# Designing a nanobody against a Tdi1 domain protein

The target is a T6SS immunity protein Tdi1 domain-containing protein from Marinobacter, possibly just one domain of it. The binder is a nanobody, numbered sequentially rather than by an antibody scheme.

Target sequence: MRFEEKYKLTDQPEPSEAAFAKFAKDSRWKELVAGVYDSGIFTLCDTSFDNSSLASWDWLIGKETILIGYLAWGDFIYISIEQREIFLVIVQEGGKVSLGDNLESVFDYNLAAERFYSKMMLPDKFKRIQAHLGALSYGQCFIHSPWPMLGNPERDENYRKGNFTEYVDLVGQSWPQLRS

Starting binder: QVQLVESGGGVVQPGRSLRLSCAASGSTDLINTMGWYRQAPGKQRELVASIGSSGRNTNYADSVKGRFTISRDNSKNTMYLQMNSLKPEDTAVYYCYAKQAELPRGTLPGTEDYWGQGTQVTVSS

Co-folded model of the target and the binder:
């Protein structure tokens, strides 16, 4: 199941553009619109997203990266140019999962697969939190305060909407200090 | 779970070709690496070839470079090993393997390794 068959565009930045404008000559990517899908369960980034917002993660992801998109929880997907590989960063765990070396497989199958949807997107939790807080806009994610990485239990009532890039920048700065 | 089924093994004369297939079924998302190992009688299992999810990141044992070609068709969840110019020393049981990314919360990422039951390749006159 392709990404665009499972997830429906619900909001987008202006002006609208293809998510992978750098790859827009490839027919696979021409129709994939940057924006918010299913009220923010996933956000697909355009090329205007400033990669400097990931600089605080250099210790985990390196410097030569392309941000692809992010989950409602601020976990983000990037391409490592040096490794020629796609990764998911789980921000509150300070680790990453390889999604393989084929961006087409990520969007043609993996993001819509039952395992990824149930284990990473967390749709039942997303529906509960969205019912309380409303849909996410482009550039937003749901942020648990206080942070689970500091030993705090996750509770639905502790979520708020917040700015994705500010959140992940702060979390990325914090991990090296916690692990020292 | 992932199930792997090999086919295409057999007995051939030196210098001939065989094509092995490995079909994956079950929960086949994030099979980031597939490959072939082989084990000859009295020897340890050795890597023959591996391939990434793109089909472009390939690796070959020195003993098979230029003779064997690994490929992958993600639309069929099937991997192939084209074995040309077969030699008696290629005689072994050939095992398909696959590495699937784990999707843990609360632990660092790892992989699940899956193996086929093996297919015999015999090269003799």
């Amino acid at each position: 199941m392709r990404f665009e068959e499972k997830y429906k565009l619900t909001d987008q930045p202006e002006p609208s553009e293809a998510a992978f404008a750098k790859f827009a000559k490839d027919s696979r990517w021409k129709e994939l619109v940057a924006g918010v899908y299913d009220s923010g369960i996933f956000t697909l980034c355009d090329t205007s997203f400033d990669n400097s917002s990931l600089a605080s993660w250099d210790w985990l992801i390196g410097k030569e990266t392309i941000l692809i998109g992010y989950l409602a929880w601020g976990d983000f997907i990037y391409i490592s140019i040096e490794q020629r590989e796609i990764f998911l960063v789980i921000v509150q765990e300070g680790g990453k999962v390889s999604l393989g070396d084929n961006l087409e497989s990520v969007f043609d199958y993996n993001l819509a697969a039952e395992r990824f949807y149930s284990k990473m997107m967390l749709p039942d939790k997303f529906k509960r939190i969205q019912a309380h807080l409303g849909a996410l806009s482009y550039g937003q994610c749901f942020i648990h305060s206080p942070w689970p990485m500091l030993g705090n239990p996750e509770r639905d009532e502790n979520y708020r909407k917040g700015n994705f890039t500010e959140y992940v920048d702060l979390v990325g700065q914090s991990w090296p200090q916690l692990r020292s | 779970q992932v199930q792997l089924v090999e086919s295409g093994g057999g007995v051939v004369q030196p210098g001939r070709s065989l094509r092995l297939s490995c079909a994956a079924s079950g929960s086949t998302d994030l099979i980031n690496t597939m490959g072939w190992y082989r084990q000859a009688p009295g020897k340890q299992r050795e890597l023959v070839a591996s391939i990434g999810s793109s089909g472009r990141n390939t690796n070959y044992a020195d003993s098979v470079k230029g003779r064997f070609t690994i490929s992958r068709d993600n639309s069929k969840n099937t991997m192939y090993l084209q074995m040309n110019s077969l030699k008696p020393e290629d005689t072994a049981v050939y095992y398909c393997y696959a590495k699937q990314a784990e999707l843990p919360r609360g632990t660092l990422p790892g992989t699940e390794d899956y193996w086929g039951q093996g297919t015999q390749v015999t090269v003799s006159s």

The site spans strands, helices and loops. Initially, the binder's CDR1 lies against target residues Leu99, Tyr109, Asn110 and Arg115, CDR2 meets the Asp101–Asn102 loop, and CDR3 reaches Asp75, Val97 and Met120. All structures and mutation effects here are computed, not measured.

## 1. D29W

Variant D29W gives a large loss in predicted affinity. Binder Asp29 rests on the target's Tyr109, Ala113 and Arg115, forming a salt bridge with the arginine. Bulky, neutral tryptophan cannot supply that charge pairing, and no reliable bound arrangement emerges.

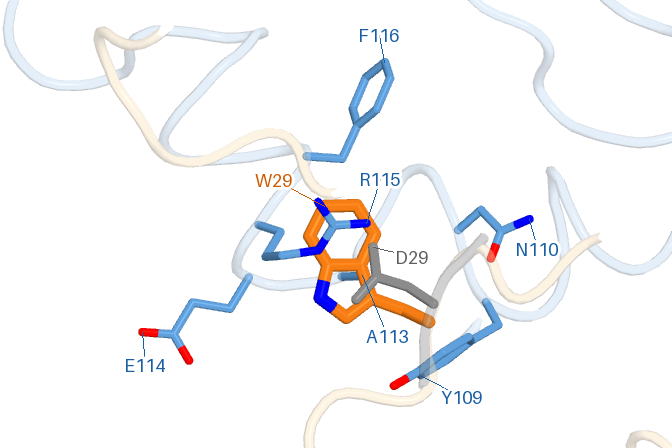
D29W overlaid on the earlier pose near target Tyr109 and Arg115, with the old side chain gray, the new orange and target residues blue. In every panel, a dashed line is a polar contact in that particular model; the text goes by what most predictions agree on, which may be fewer bonds.

## 2. N32L/S53T

Introducing N32L/S53T sharply decreases predicted affinity. Binder Asn32 hydrogen-bonds to the target backbone at Ser98 and Gly100, and binder Ser53 to target Asp101 and Asn102. Leucine lacks the polar group and threonine adds a potentially crowding methyl, but with the variant's placement uncertain, neither can be singled out.

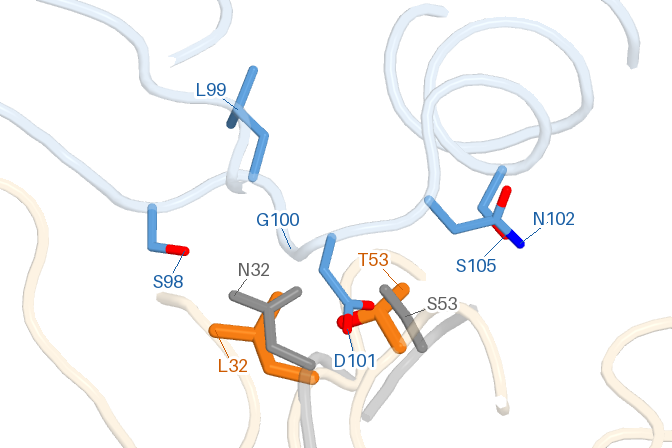
N32L/S53T overlaid on the earlier pose beside target Ser98 through Asn102.

## 3. L30F/E102P

With L30F/E102P, predicted binding improves. Binder Phe30 keeps leucine's contacts with target Leu99 and Asn110 and also reaches Phe116. Pro102 settles against target Val97, which the glutamate only grazed. Both plausibly improve nonpolar packing, so the credit is shared. The pair becomes the running best.

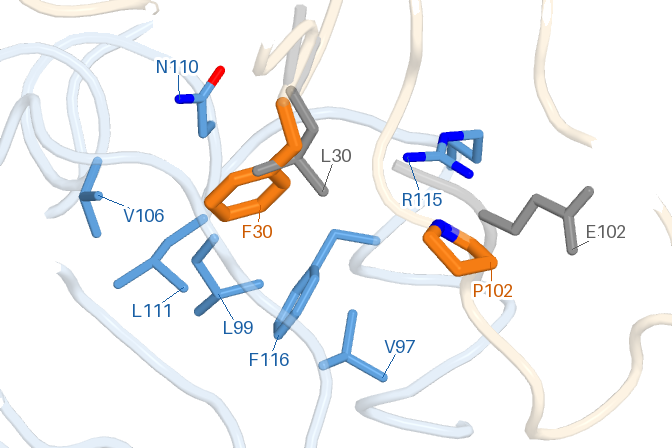
L30F/E102P with target Val97, Leu99, Asn110 and Phe116.

## 4. T28V/F30V

Following T28V/F30V, the modelled complex shows severely impaired binding, with no dependable pose. Valine removes the hydroxyl through which binder Thr28 can bond to target Tyr109. At position 30, it is probably too short to span the target's Leu99 and Phe116.

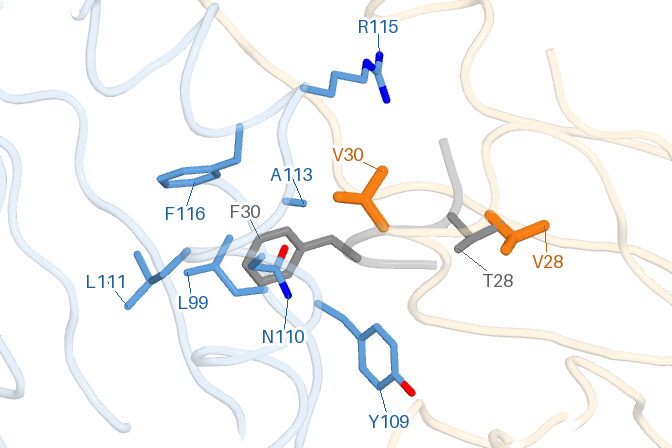
T28V/F30V near target Leu99, Tyr109 and Phe116.

## 5. T28E/D29Y

Variant T28E/D29Y brings a steep drop in predicted affinity. The binder's Thr28 bond to target Tyr109 and Asp29 salt bridge to target Arg115 are both at stake. No convincing complex forms, suggesting that a neighboring glutamate cannot simply replace the aspartate's charge.

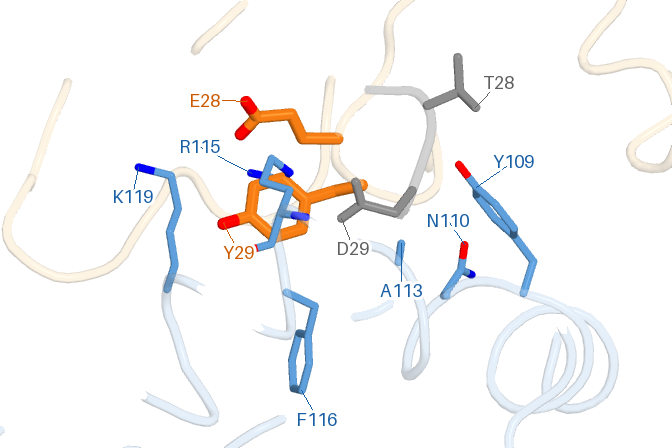
T28E/D29Y overlaid on the earlier pose near target Tyr109 and Arg115.

## 6. G52I/Q100A

Introducing G52I/Q100A greatly lowers predicted affinity and leaves the binder's position unresolved. Binder Gly52 just brushes target Asp101, while Gln100 leans on target Arg115. Isoleucine would put hydrocarbon beside a carboxylate, and alanine would shorten the arginine's support; either could be costly.

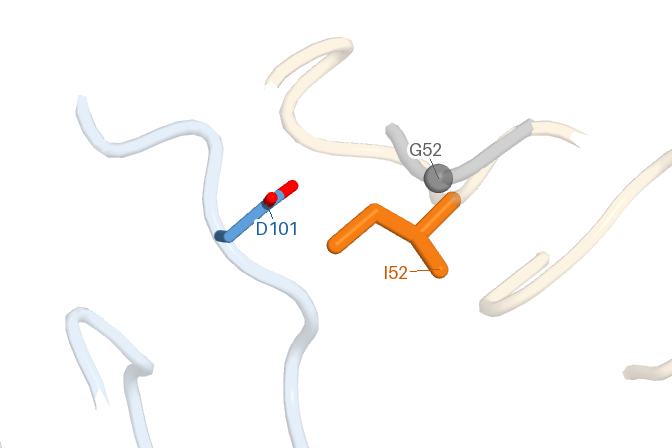
G52I overlaid on the earlier pose beside target Asp101.

## 7. G52N/R105W

Were the binder to take on G52N/R105W, the expected result would be a major loss of binding. Binder Arg105 pairs with target Asp75 and lies against Trp73, Met120 and Leu122. Tryptophan forfeits that salt bridge, a plausible cause. Without a trustworthy pose, asparagine's effect near target Asp101 remains unknown.

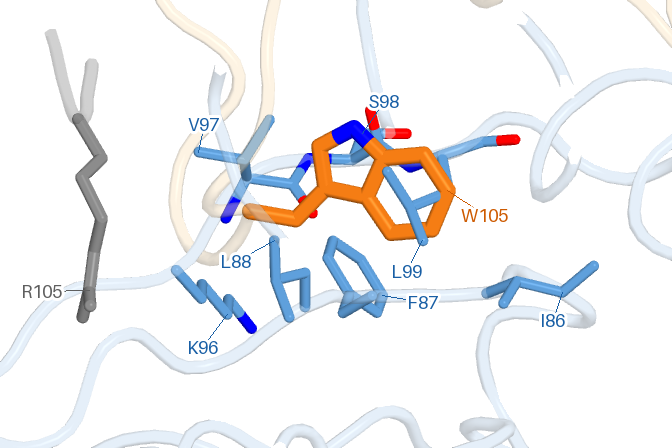
R105W overlaid on the earlier pose near target Leu88, Lys96 and Val97.

## 8. G52T

Following G52T, the complex shows improved predicted binding. Binder Thr52 hydrogen-bonds to target Asp101, which glycine hardly touched. The binder's Arg56 and Asn57 also gain bonds to that residue, while Ser53 gives up some. A small hydroxyl donor appears to suit this acidic loop, and Thr52 joins the running best.

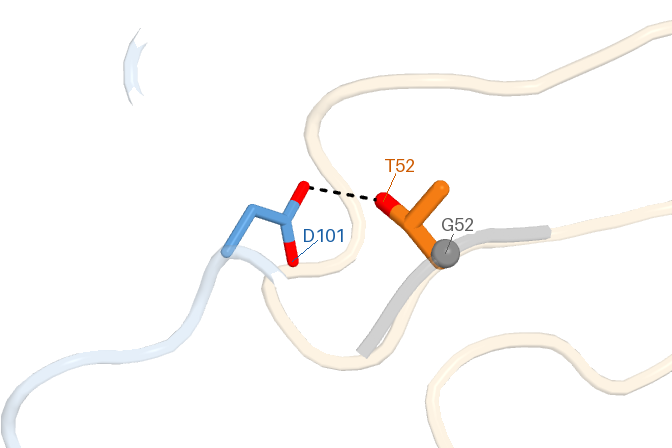
G52T beside target Asp101.

## 9. P104E/T107S

Variant P104E/T107S yields a gain in predicted affinity. Neither original residue has a lasting target contact. Binder Glu104 now lies along target Lys119 and forms a salt bridge with it, whereas Ser107 only skims target Glu93. Binder Arg105 also gains bonds to the target backbone at Lys119 and Met120. The charge pair is the likelier explanation, though it is not tested alone. Both mutations carry forward.

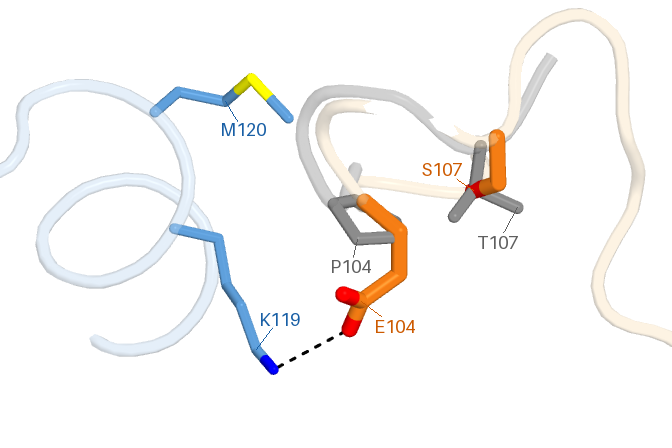
P104E/T107S near target Lys119 and Met120.

## 10. S53G/L108F

Introducing S53G/L108F decreases predicted affinity. Binder Gly53 preserves serine's backbone bond to target Asn102. Phe108 retains leucine's contacts with target Ile90, Glu93 and Val97, exchanging Gly95 for Lys96. Such similar contacts do not explain the loss.

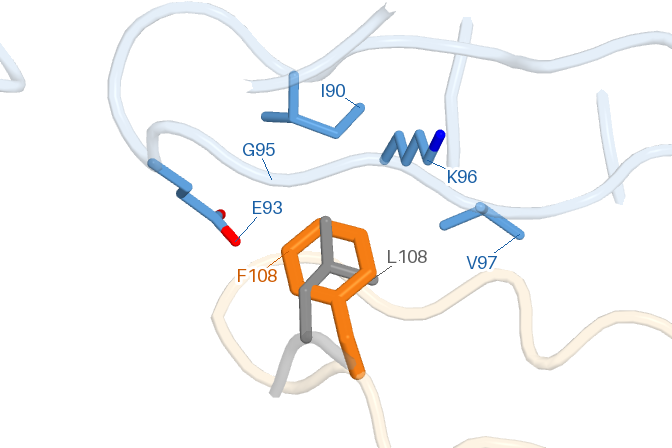
L108F with target Ile90, Glu93, Lys96 and Val97.

## 11. R56Y/Q100E

With R56Y/Q100E, predicted binding is far weaker. Binder Tyr56 hydrogen-bonds to target Arg84 and removes a like-charge pairing, but drops arginine's backbone bond to Asp101. Glu100 turns glutamine's packing on target Arg115 into a salt bridge. Meanwhile, binder Asp29 loses its backbone bond to Arg115 and its packing on Tyr109 and Asn110. An attractive new charge pair may thus disturb an established one's surroundings.

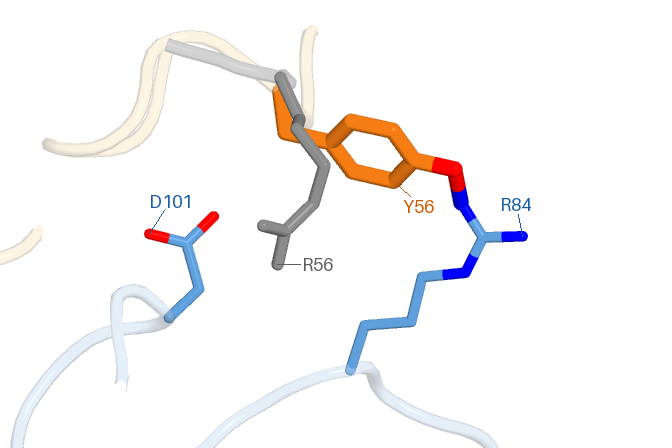
R56Y beside target Arg84 and Asp101.

## 12. D29F

Following D29F, modelled binding is badly impaired and no clear pose remains. Binder Asp29 holds target Arg115 through both a salt bridge and a backbone bond. Phenylalanine is the third aromatic to fare poorly here, though lost charge and added bulk cannot be separated.

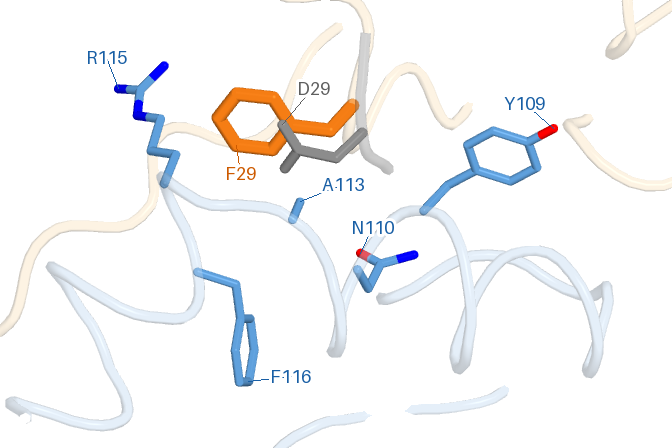
D29F near target Tyr109, Asn110 and Arg115.

## 13. S27L

Variant S27L produces a large fall in predicted affinity, without a reliable placement. Binder Ser27 makes only glancing contact with target Arg115, so lost contacts explain little. Leucine may crowd the arginine or alter CDR1's shape.

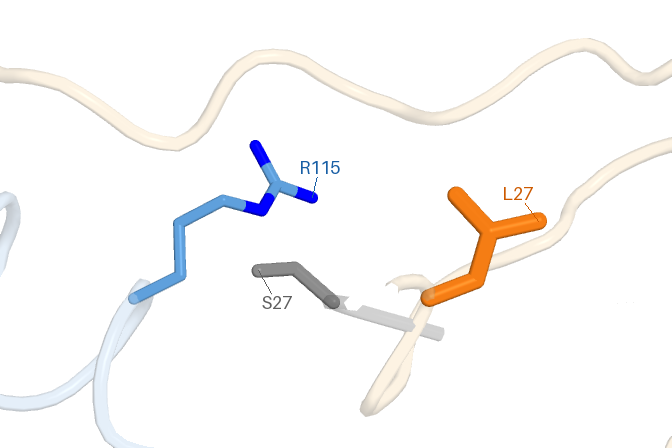
S27L overlaid on the earlier pose near target Arg115.

## 14. T52G/G106V

Introducing T52G/G106V strongly reduces predicted affinity. Restoring binder Gly52 removes the threonine's bond to target Asp101. Val106 presses against target Glu93 but lacks glycine's backbone bond to it. Farther away, CDR1 loses backbone bonds to target Asn110 and Arg115. The reversion undoes an earlier gain, so valine need not account for the whole loss.

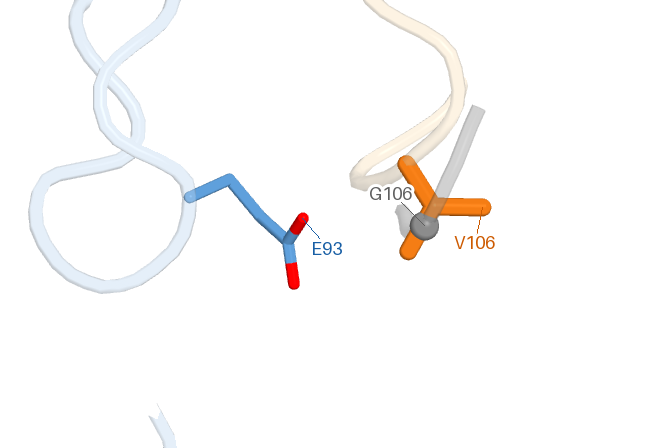
G106V beside target Glu93.

## 15. E112D

Were the binder to take on E112D, essentially no change in binding would be expected. Binder Glu112 scarcely reaches target Arg115, and the shorter aspartate has no persistent contact. The position seems peripheral, and the running best keeps glutamate.

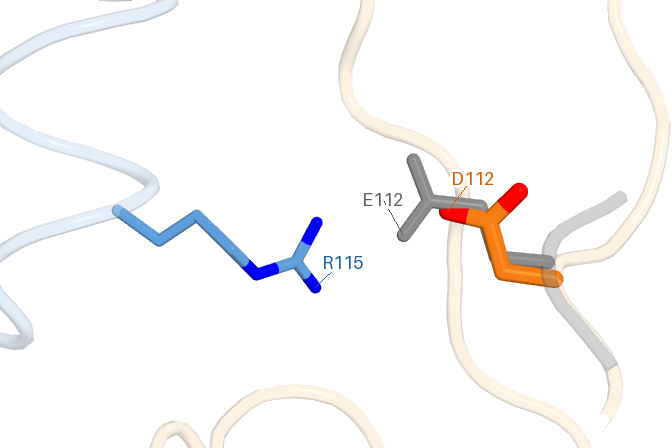
E112D near target Arg115.

## 16. F30K/R105K

Following F30K/R105K, predicted binding is much poorer, with no well-defined complex. Binder Lys30 would bring charge to the target's nonpolar Leu99 and Phe116. Lys105 keeps a positive charge for target Asp75, but lacks the broad guanidinium group that lets arginine also bond to the target backbone at Lys119 and Met120. Either could be responsible.

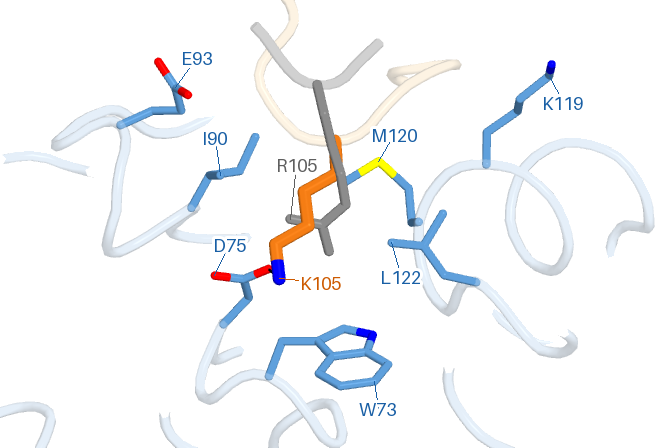
R105K with target Asp75, Lys119 and Met120.

## 17. R56S

Variant R56S leaves predicted affinity about level. Binder Arg56 bonds to the target backbone at Arg84 and Asp101, while serine merely brushes Asp101. Relief from repulsion by Arg84 may offset the lost bonds. The running best retains arginine.

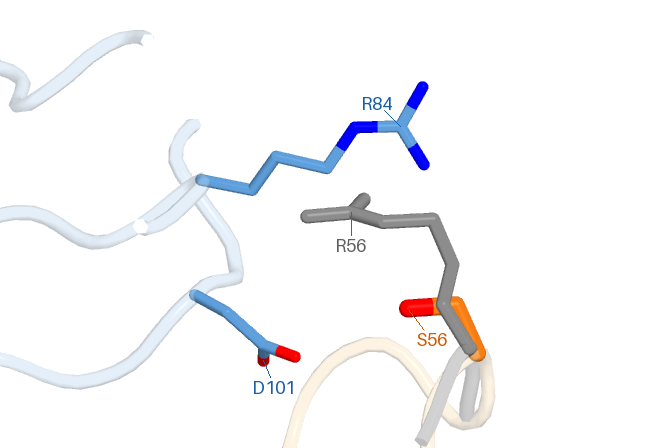
R56S near target Arg84 and Asp101.

## 18. F30L/S53K

Introducing F30L/S53K sharply lowers predicted affinity, and the pose becomes uncertain. Binder Leu30 is the starting residue, which reached target Leu99 but not Phe116. Since it supported a pose then, suspicion falls on Lys53, which may be too long for serine's place beside target Asn102. The effects are not separated, however.

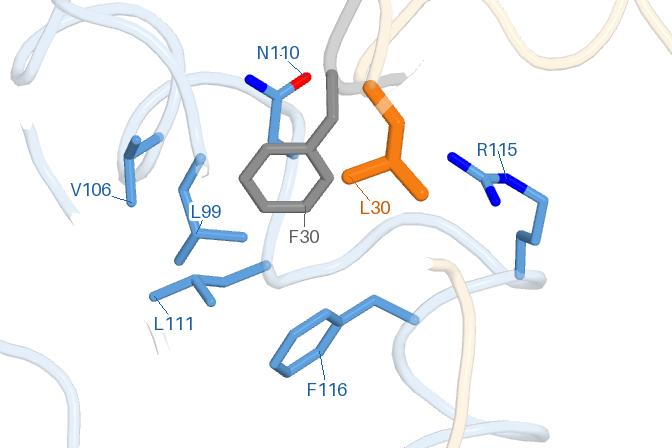
F30L overlaid on the earlier pose near target Leu99, Asn110 and Phe116.

## What this target wants

The overall best design combines L30F/E102P, G52T and P104E/T107S. It has a confidently modelled interface and is predicted to bind far better than the start.

Final binder: QVQLVESGGGVVQPGRSLRLSCAASGSTDFINTMGWYRQAPGKQRELVASITSSGRNTNYADSVKGRFTISRDNSKNTMYLQMNSLKPEDTAVYYCYAKQAPLERGSLPGTEDYWGQGTQVTVSS

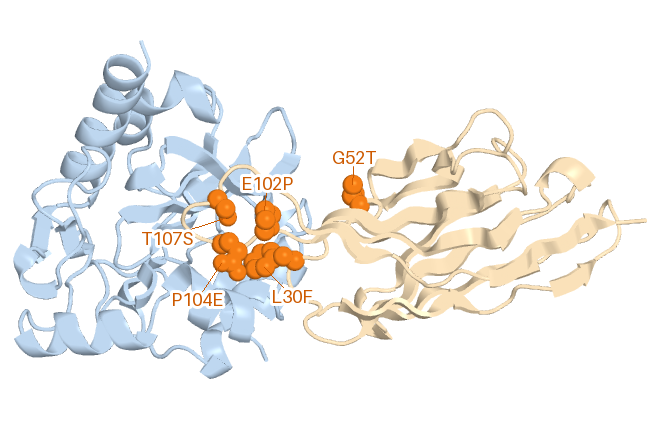
The final complex, with the target pale blue, the binder pale orange and side chains that differ from the start as orange spheres.

In CDR1, the predictions favor a compact acid at position 29 for target Arg115, an aromatic at 30 for Leu99 and Phe116, and Asn32 for the target backbone. In CDR2, they favor small polar residues, with Thr52, Ser53, Ser54 and Asn57 gathered around the target's Asp101–Asn102 loop.

In CDR3, the favored design places nonpolar Pro102, Leu103 and Leu108 against the target's Val97, Phe116 and Ile90, respectively. Binder Glu104 and Arg105 complement target Lys119 and Asp75, and Gly106 offers its backbone to Glu93. Binder positions 56 and 112 tolerate serine and aspartate, respectively.

The predictions argue most directly against aromatics at binder position 29 and leucine at 27. With less certainty, because the evidence comes from paired mutations, they disfavor small or charged residues at 30, added bulk at 53 or 106, and replacement of Gln100 or Arg105.